Engineer: The target is a DUF4154 domain-containing protein from Methylomonas, possibly just one domain of it.

Its sequence is: MEKLIRYLAVSVCLVTAPIVNAAPQAMEQYTVLAALTLNFARFTQWPEQAFAESGDSLNVCLVGDNVVQQSFESINGKNVGDRAIKIIYADRLRNLTQCHVLFISELAKNLLLQVFIDIKSHPVLTMGEDQDFMDSGGMVSMINKEGKIQLYVNLAAAKAARLNISSNLLRLANIVGEN

The starting design is a 71-residue minibinder: MKDKNGNLLFTFTVKNPDGSHSILPVVFDGDKPVPSDPSKPDTSFEEKDIVMVKDPDGDPITLEEAKALAQ

Where does it sit?

Analyst: It lies across target helices and a neighbouring strand. Binder Ile23 pairs its backbone with target Ile149, while binder Asp57 and Asp59 form salt bridges with target Lys78 and Arg42, respectively. All structures and effects on binding here are computed predictions, plausible guesses rather than measurements.

Engineer: Each step changes the binder and is compared with the running best, initially the starting design. Is Asp57→Gly likely to strengthen binding?

Analyst: No, it is predicted to weaken it. Glycine removes the loop carboxylate that pairs with target Lys78, and the variant has no reliable placement on the target. In the starting design, that salt bridge may help hold the binder in position.

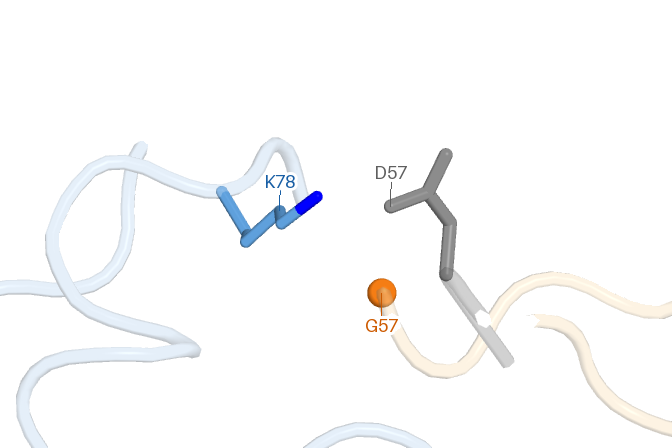
Asp57→Gly beside target Lys78, with the old side chain in gray, the new residue in orange and the target in blue. Each close-up shows one of several predicted models, with close polar atoms joined by dashes; a bond that most other predictions lack is treated as absent in the text.

Engineer: Can I order His21→Gln with Asp42→Lys without worrying about losing binding?

Analyst: No, predicted binding drops. Binder His21, on the second strand, rests against target Leu172. Binder Asp42, in a loop, has a backbone hydrogen bond with target Lys148 and lies near the like-charged target Glu146. Reversing that charge looks attractive, but the pair docks uncertainly, and neither change can be blamed alone.

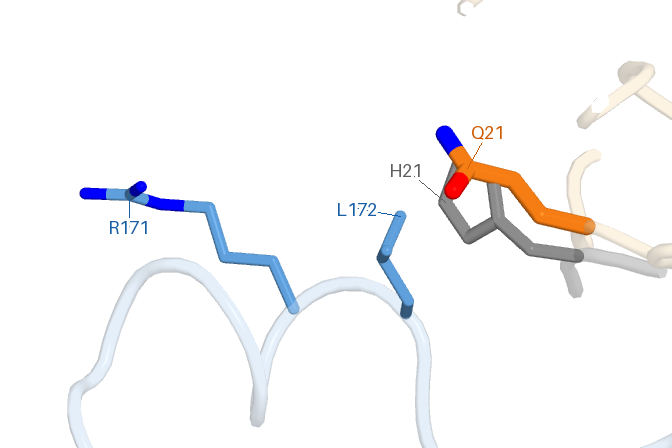
His21→Gln with target Arg171 and Leu172.

Engineer: Is Asn16→Phe likely to be harmful to binding?

Analyst: Yes, it is expected to be harmful. Binder Asn16, on the first strand, only grazes target Lys148 and Gln150. A bulky aromatic ring may suit those polar neighbours poorly, but the variant's position is too uncertain for contacts to explain the loss.

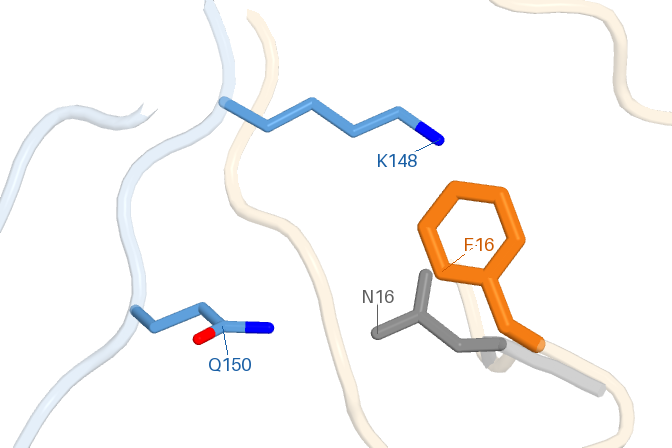
Asn16→Phe, with the variant laid onto the earlier design's pose, near target Lys148 and Gln150.

Engineer: Rank Thr43→Gln against the running best: which binds more strongly?

Analyst: The running best does, by prediction. Binder Thr43 sits in a loop against target Gly147, and with glutamine no dependable binding arrangement emerges. Glycine lets a neighbour come close to the backbone, so a longer side chain may not fit there.

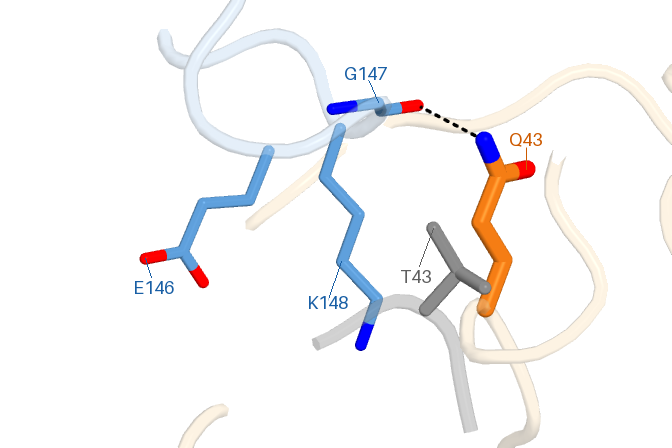
Thr43→Gln with target Glu146, Gly147 and Lys148.

Engineer: Is the variant with Lys54→Phe and Asp57→Gly a poorer binder than the running best?

Analyst: No, it is predicted to be a far better one. On the binder's fourth strand, Lys54 hydrogen-bonds to target Asn39, whereas Phe54 packs against it. Binder Gly57 gives up the salt bridge and merely brushes target Leu38, Ser74, Ile75 and Lys78. Elsewhere, binder Leu9 gains contact with target Thr31, and binder Ile23 with target Val32 and Ile149.

Since Asp57→Gly alone does worse, Phe54 appears to make the difference, perhaps by seating the binder more snugly against the helical surface. Whether it needs the glycine is unknown. Both changes are carried forward.

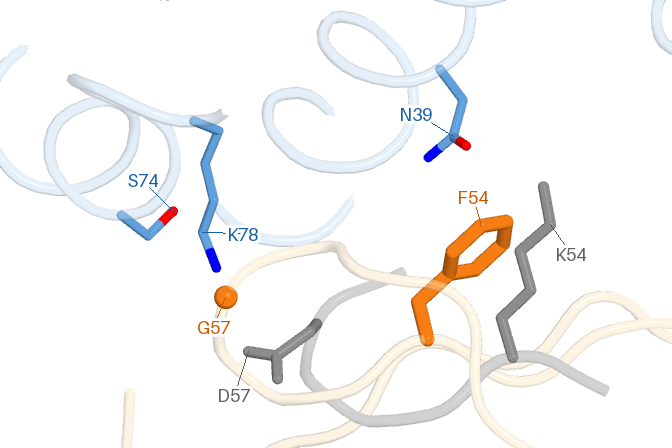
Lys54→Phe and Asp57→Gly with target Asn39, Ser74 and Lys78.

Engineer: Is Asp59→Leu likely to strengthen binding?

Analyst: No, modelled binding is much weaker. In the running best, binder Asp59 reaches from its loop to form salt bridges with both Arg42 and Lys78 of the target. Leucine offers these positive side chains no countercharge, which may be why the variant finds no convincing fit.

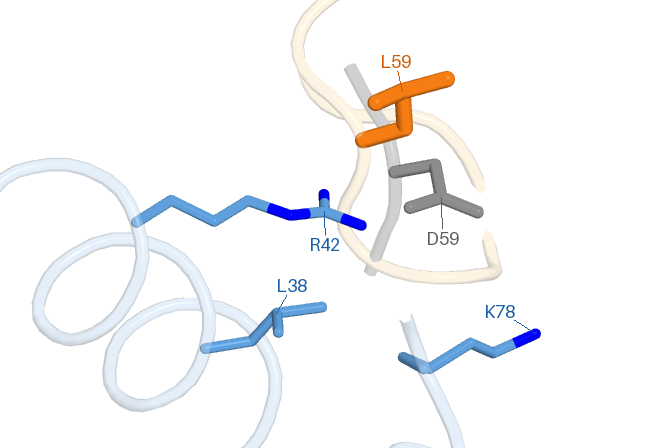
Asp59→Leu with target Leu38, Arg42 and Lys78.

Engineer: Can I order Leu24→His with Asp59→Glu and expect to keep binding?

Analyst: No, binding is expected to drop. Binder Glu59 keeps both salt bridges. On the second strand, binder Leu24 only skims target Val32 and Gly147, while His24 leans on target Lys148. Meanwhile binder Ile23 and Pro25 lose their packing against target Val32, and Pro25 also loses target Glu28. Either the longer acid or the histidine could be shifting the strand away from the helix.

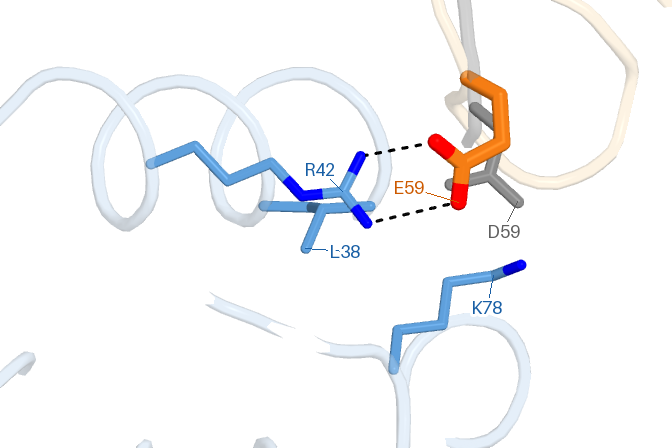
Asp59→Glu with target Leu38, Arg42 and Lys78.

Engineer: Is Gly58→Pro likely to harm binding?

Analyst: Yes, the predicted harm is large. Binder Gly58 makes a backbone hydrogen bond to target Asn39, and the proline variant cannot be placed with confidence. Proline lacks a backbone NH and cannot adopt many of glycine's conformations, so it may break that bond or distort the loop that presents binder Asp59.

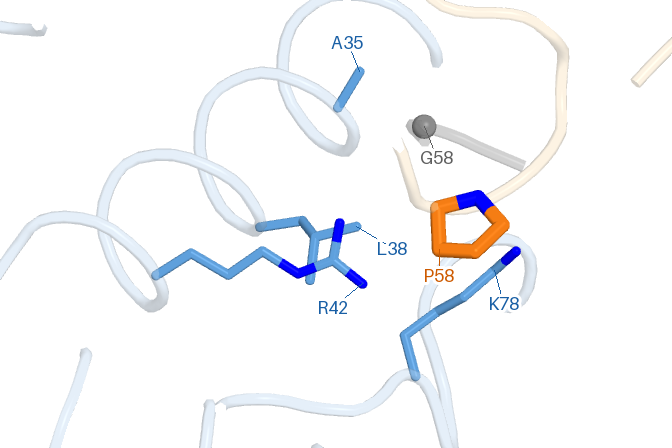
Gly58→Pro, with the variant laid onto the earlier design's pose, near target Ala35, Leu38, Arg42 and Lys78.

Engineer: Which binds more strongly, Pro56→Ser or the running best?

Analyst: The variant appears stronger in the prediction, so Ser56 is carried forward. Both proline and serine at this binder loop position make only glancing contact with target Thr31 and Ser74, so the contacts don't explain the gain. A more flexible loop is one possibility.

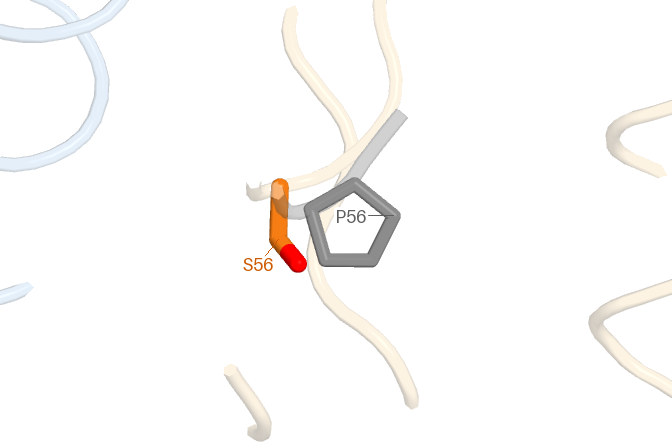
Pro56→Ser, with no target residue close enough to be drawn.

Engineer: Does Thr13→Val make a poorer binder than the running best?

Analyst: No, it is computed to be a better binder, and it becomes the running best. Both side chains reach from the binder's first strand to target Leu172. Valine keeps threonine's branched shape but has a methyl in place of the hydroxyl, which plausibly makes it a better partner for a nonpolar leucine.

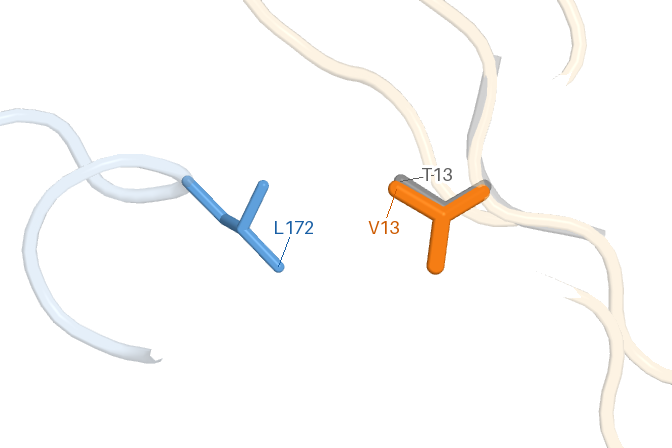
Thr13→Val with target Leu172.

Engineer: Is Ser22→Gln with Asp42→Tyr likely to strengthen binding?

Analyst: No, the pair is predicted to weaken it. Binder Gln22, on the second strand, lies against target Lys148 as serine does. Binder Tyr42 packs against that same lysine, replacing the backbone hydrogen bond of Asp42. Binder Ile23 also loses target Val32, and binder Thr43 loses target Gly147. Two larger residues may crowd this area, though their effects cannot be separated.

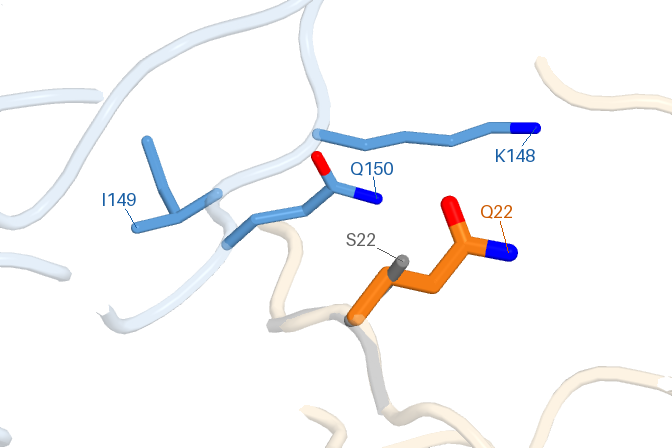
Ser22→Gln with target Lys148, Ile149 and Gln150.

Engineer: Can I order His21→Phe without worrying about losing binding?

Analyst: Yes, predicted binding holds steady. Either ring rests on target Leu172, which suggests that this contact doesn't need histidine's polar nitrogens. With no gain, the running best keeps His21.

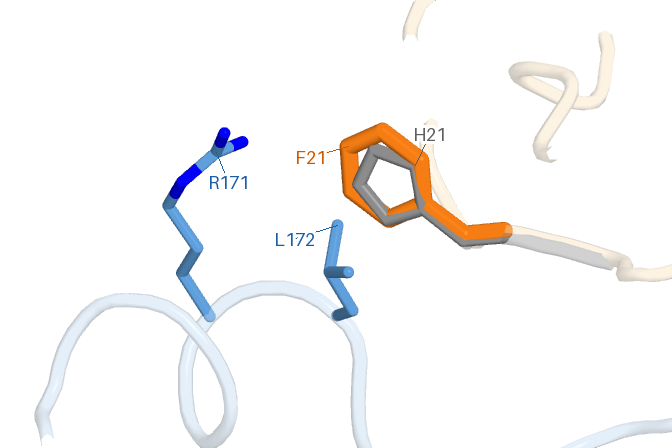
His21→Phe with target Arg171 and Leu172.

Engineer: Is Leu9→Phe with Ile23→Val likely to be harmful?

Analyst: No, it is modelled as neutral, and neither change is kept. In its loop, binder Phe9 meets target Glu28 and Thr31 just as leucine does. Binder Val23 retains the backbone bond to target Ile149 and the contact with Leu36, but stops packing against Val32, Ile149 and Leu151. Either the shorter side chain costs little or the phenylalanine compensates.

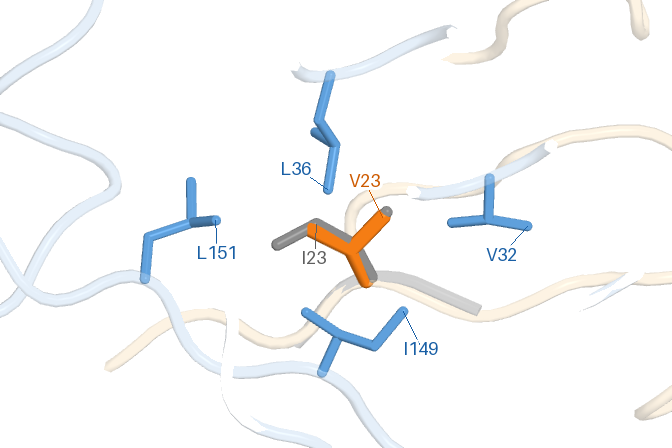
Ile23→Val with target Val32, Leu36, Ile149 and Leu151.

Engineer: How does Lys2→Thr with Ile23→Trp rank against the running best?

Analyst: The running best is predicted to bind more strongly. Binder position 2, in a loop, has no lasting target contact with either residue. Binder Trp23 keeps and loses the same contacts as valine, and binder Leu24 now touches target Lys148. The large ring may fit this hydrophobic patch poorly and displace the strand, but this step doesn't isolate it.

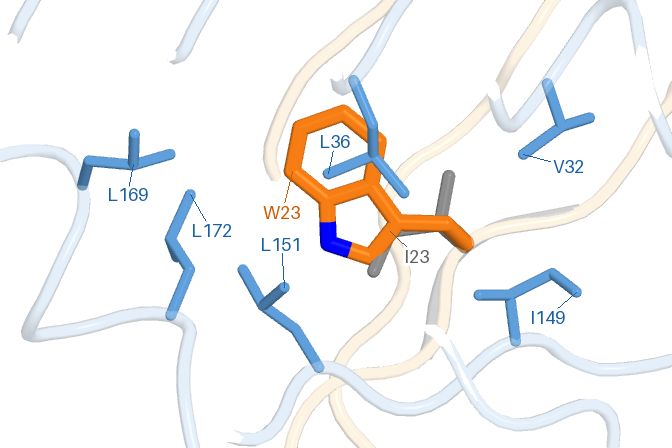
Ile23→Trp with target Val32, Leu36, Ile149, Leu151, Leu169 and Leu172.

Engineer: Is the Lys2→Ala variant a poorer binder than the running best?

Analyst: No, it is predicted to be equivalent, and Lys2 stays. Neither side chain engages the target consistently. The lysine thus seems dispensable, which points toward tryptophan as the trouble in the previous step, although alanine is an imperfect stand-in for threonine.

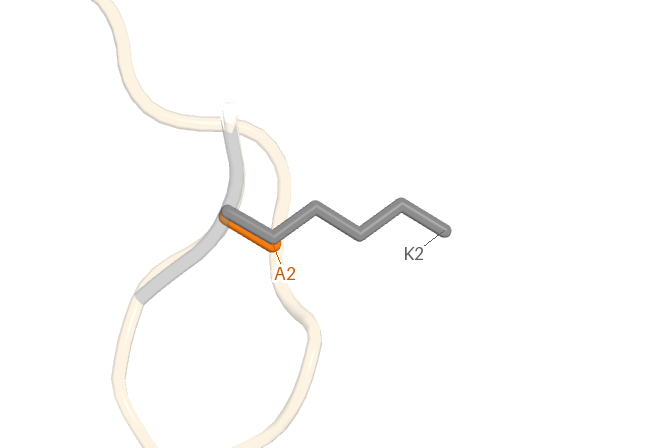
Lys2→Ala, with no target residue near enough to be drawn.

Engineer: Is Asp3→Phe likely to strengthen binding?

Analyst: No, the expected effect is neutral, so it isn't kept. Binder Asp3 sits in a loop near the like-charged target Glu28. Phenylalanine removes that charge but finds no stable contact of its own, and binder Ile23 loses target Val32. The repulsion may be minor, or its relief may be offset by the lost packing.

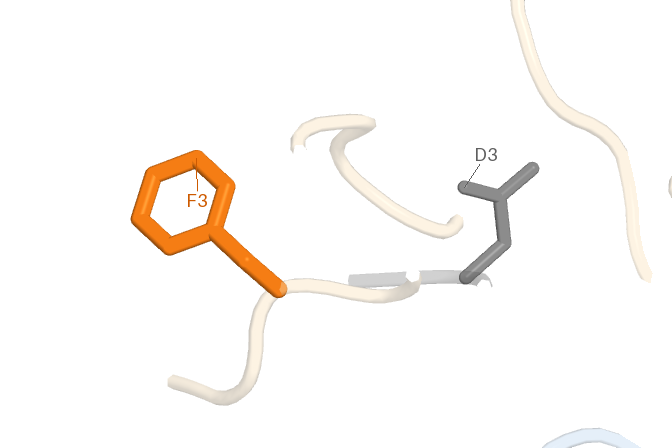
Asp3→Phe, with the old binder laid onto the new pose and no target residue close enough to be drawn.

Engineer: Which design is best overall?

Analyst: The one carrying Thr13→Val, Lys54→Phe, Pro56→Ser and Asp57→Gly. It is predicted to bind far better than the starting design, with a confidently modelled interface.

Its sequence is: MKDKNGNLLFTFVVKNPDGSHSILPVVFDGDKPVPSDPSKPDTSFEEKDIVMVFDSGGDPITLEEAKALAQ

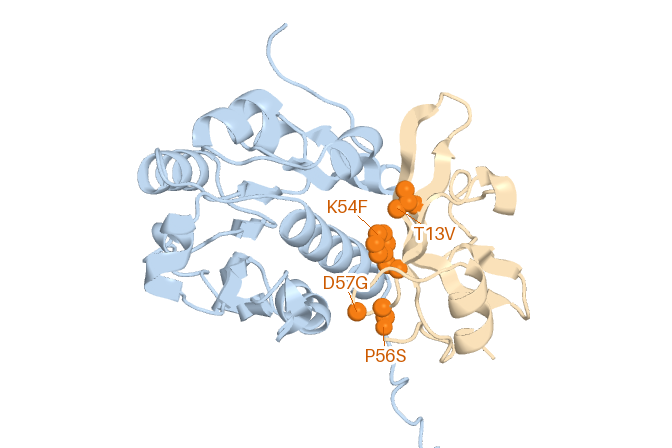
The whole final complex, with the target in pale blue, the binder in pale orange and the side chains that differ from the start as orange spheres.

Engineer: So what does this target want from a binder?

Analyst: The predictions favor a hydrophobic centre built around strand pairing. Binder Ile23 bonds to the backbone of target Ile149 and packs among Val32, Leu36, Ile149 and Leu151, while binder Thr11 and Pro25 also cover target Val32. Target Leu172 is better served by valine than threonine at binder position 13, and accepts either histidine or phenylalanine at position 21.

Around target Asn39, they favor an aromatic ring at binder position 54, seen only together with Gly57, plus serine over proline at 56 and glycine at 58 for its backbone hydrogen bond. Binder Asp59 supplies the negative charge for target Arg42 and Lys78. Binder positions 2 and 3 look tolerant.

Above all, the predictions argue against proline at binder position 58 and leucine in place of the acid at 59. They also disfavor larger side chains facing the target's stretch from Gly147 to Gln150, as seen singly at binder positions 16 and 43, and only in paired changes at 22, 24 and 42. At binder position 23, they suggest keeping a branched aliphatic side chain and being wary of tryptophan.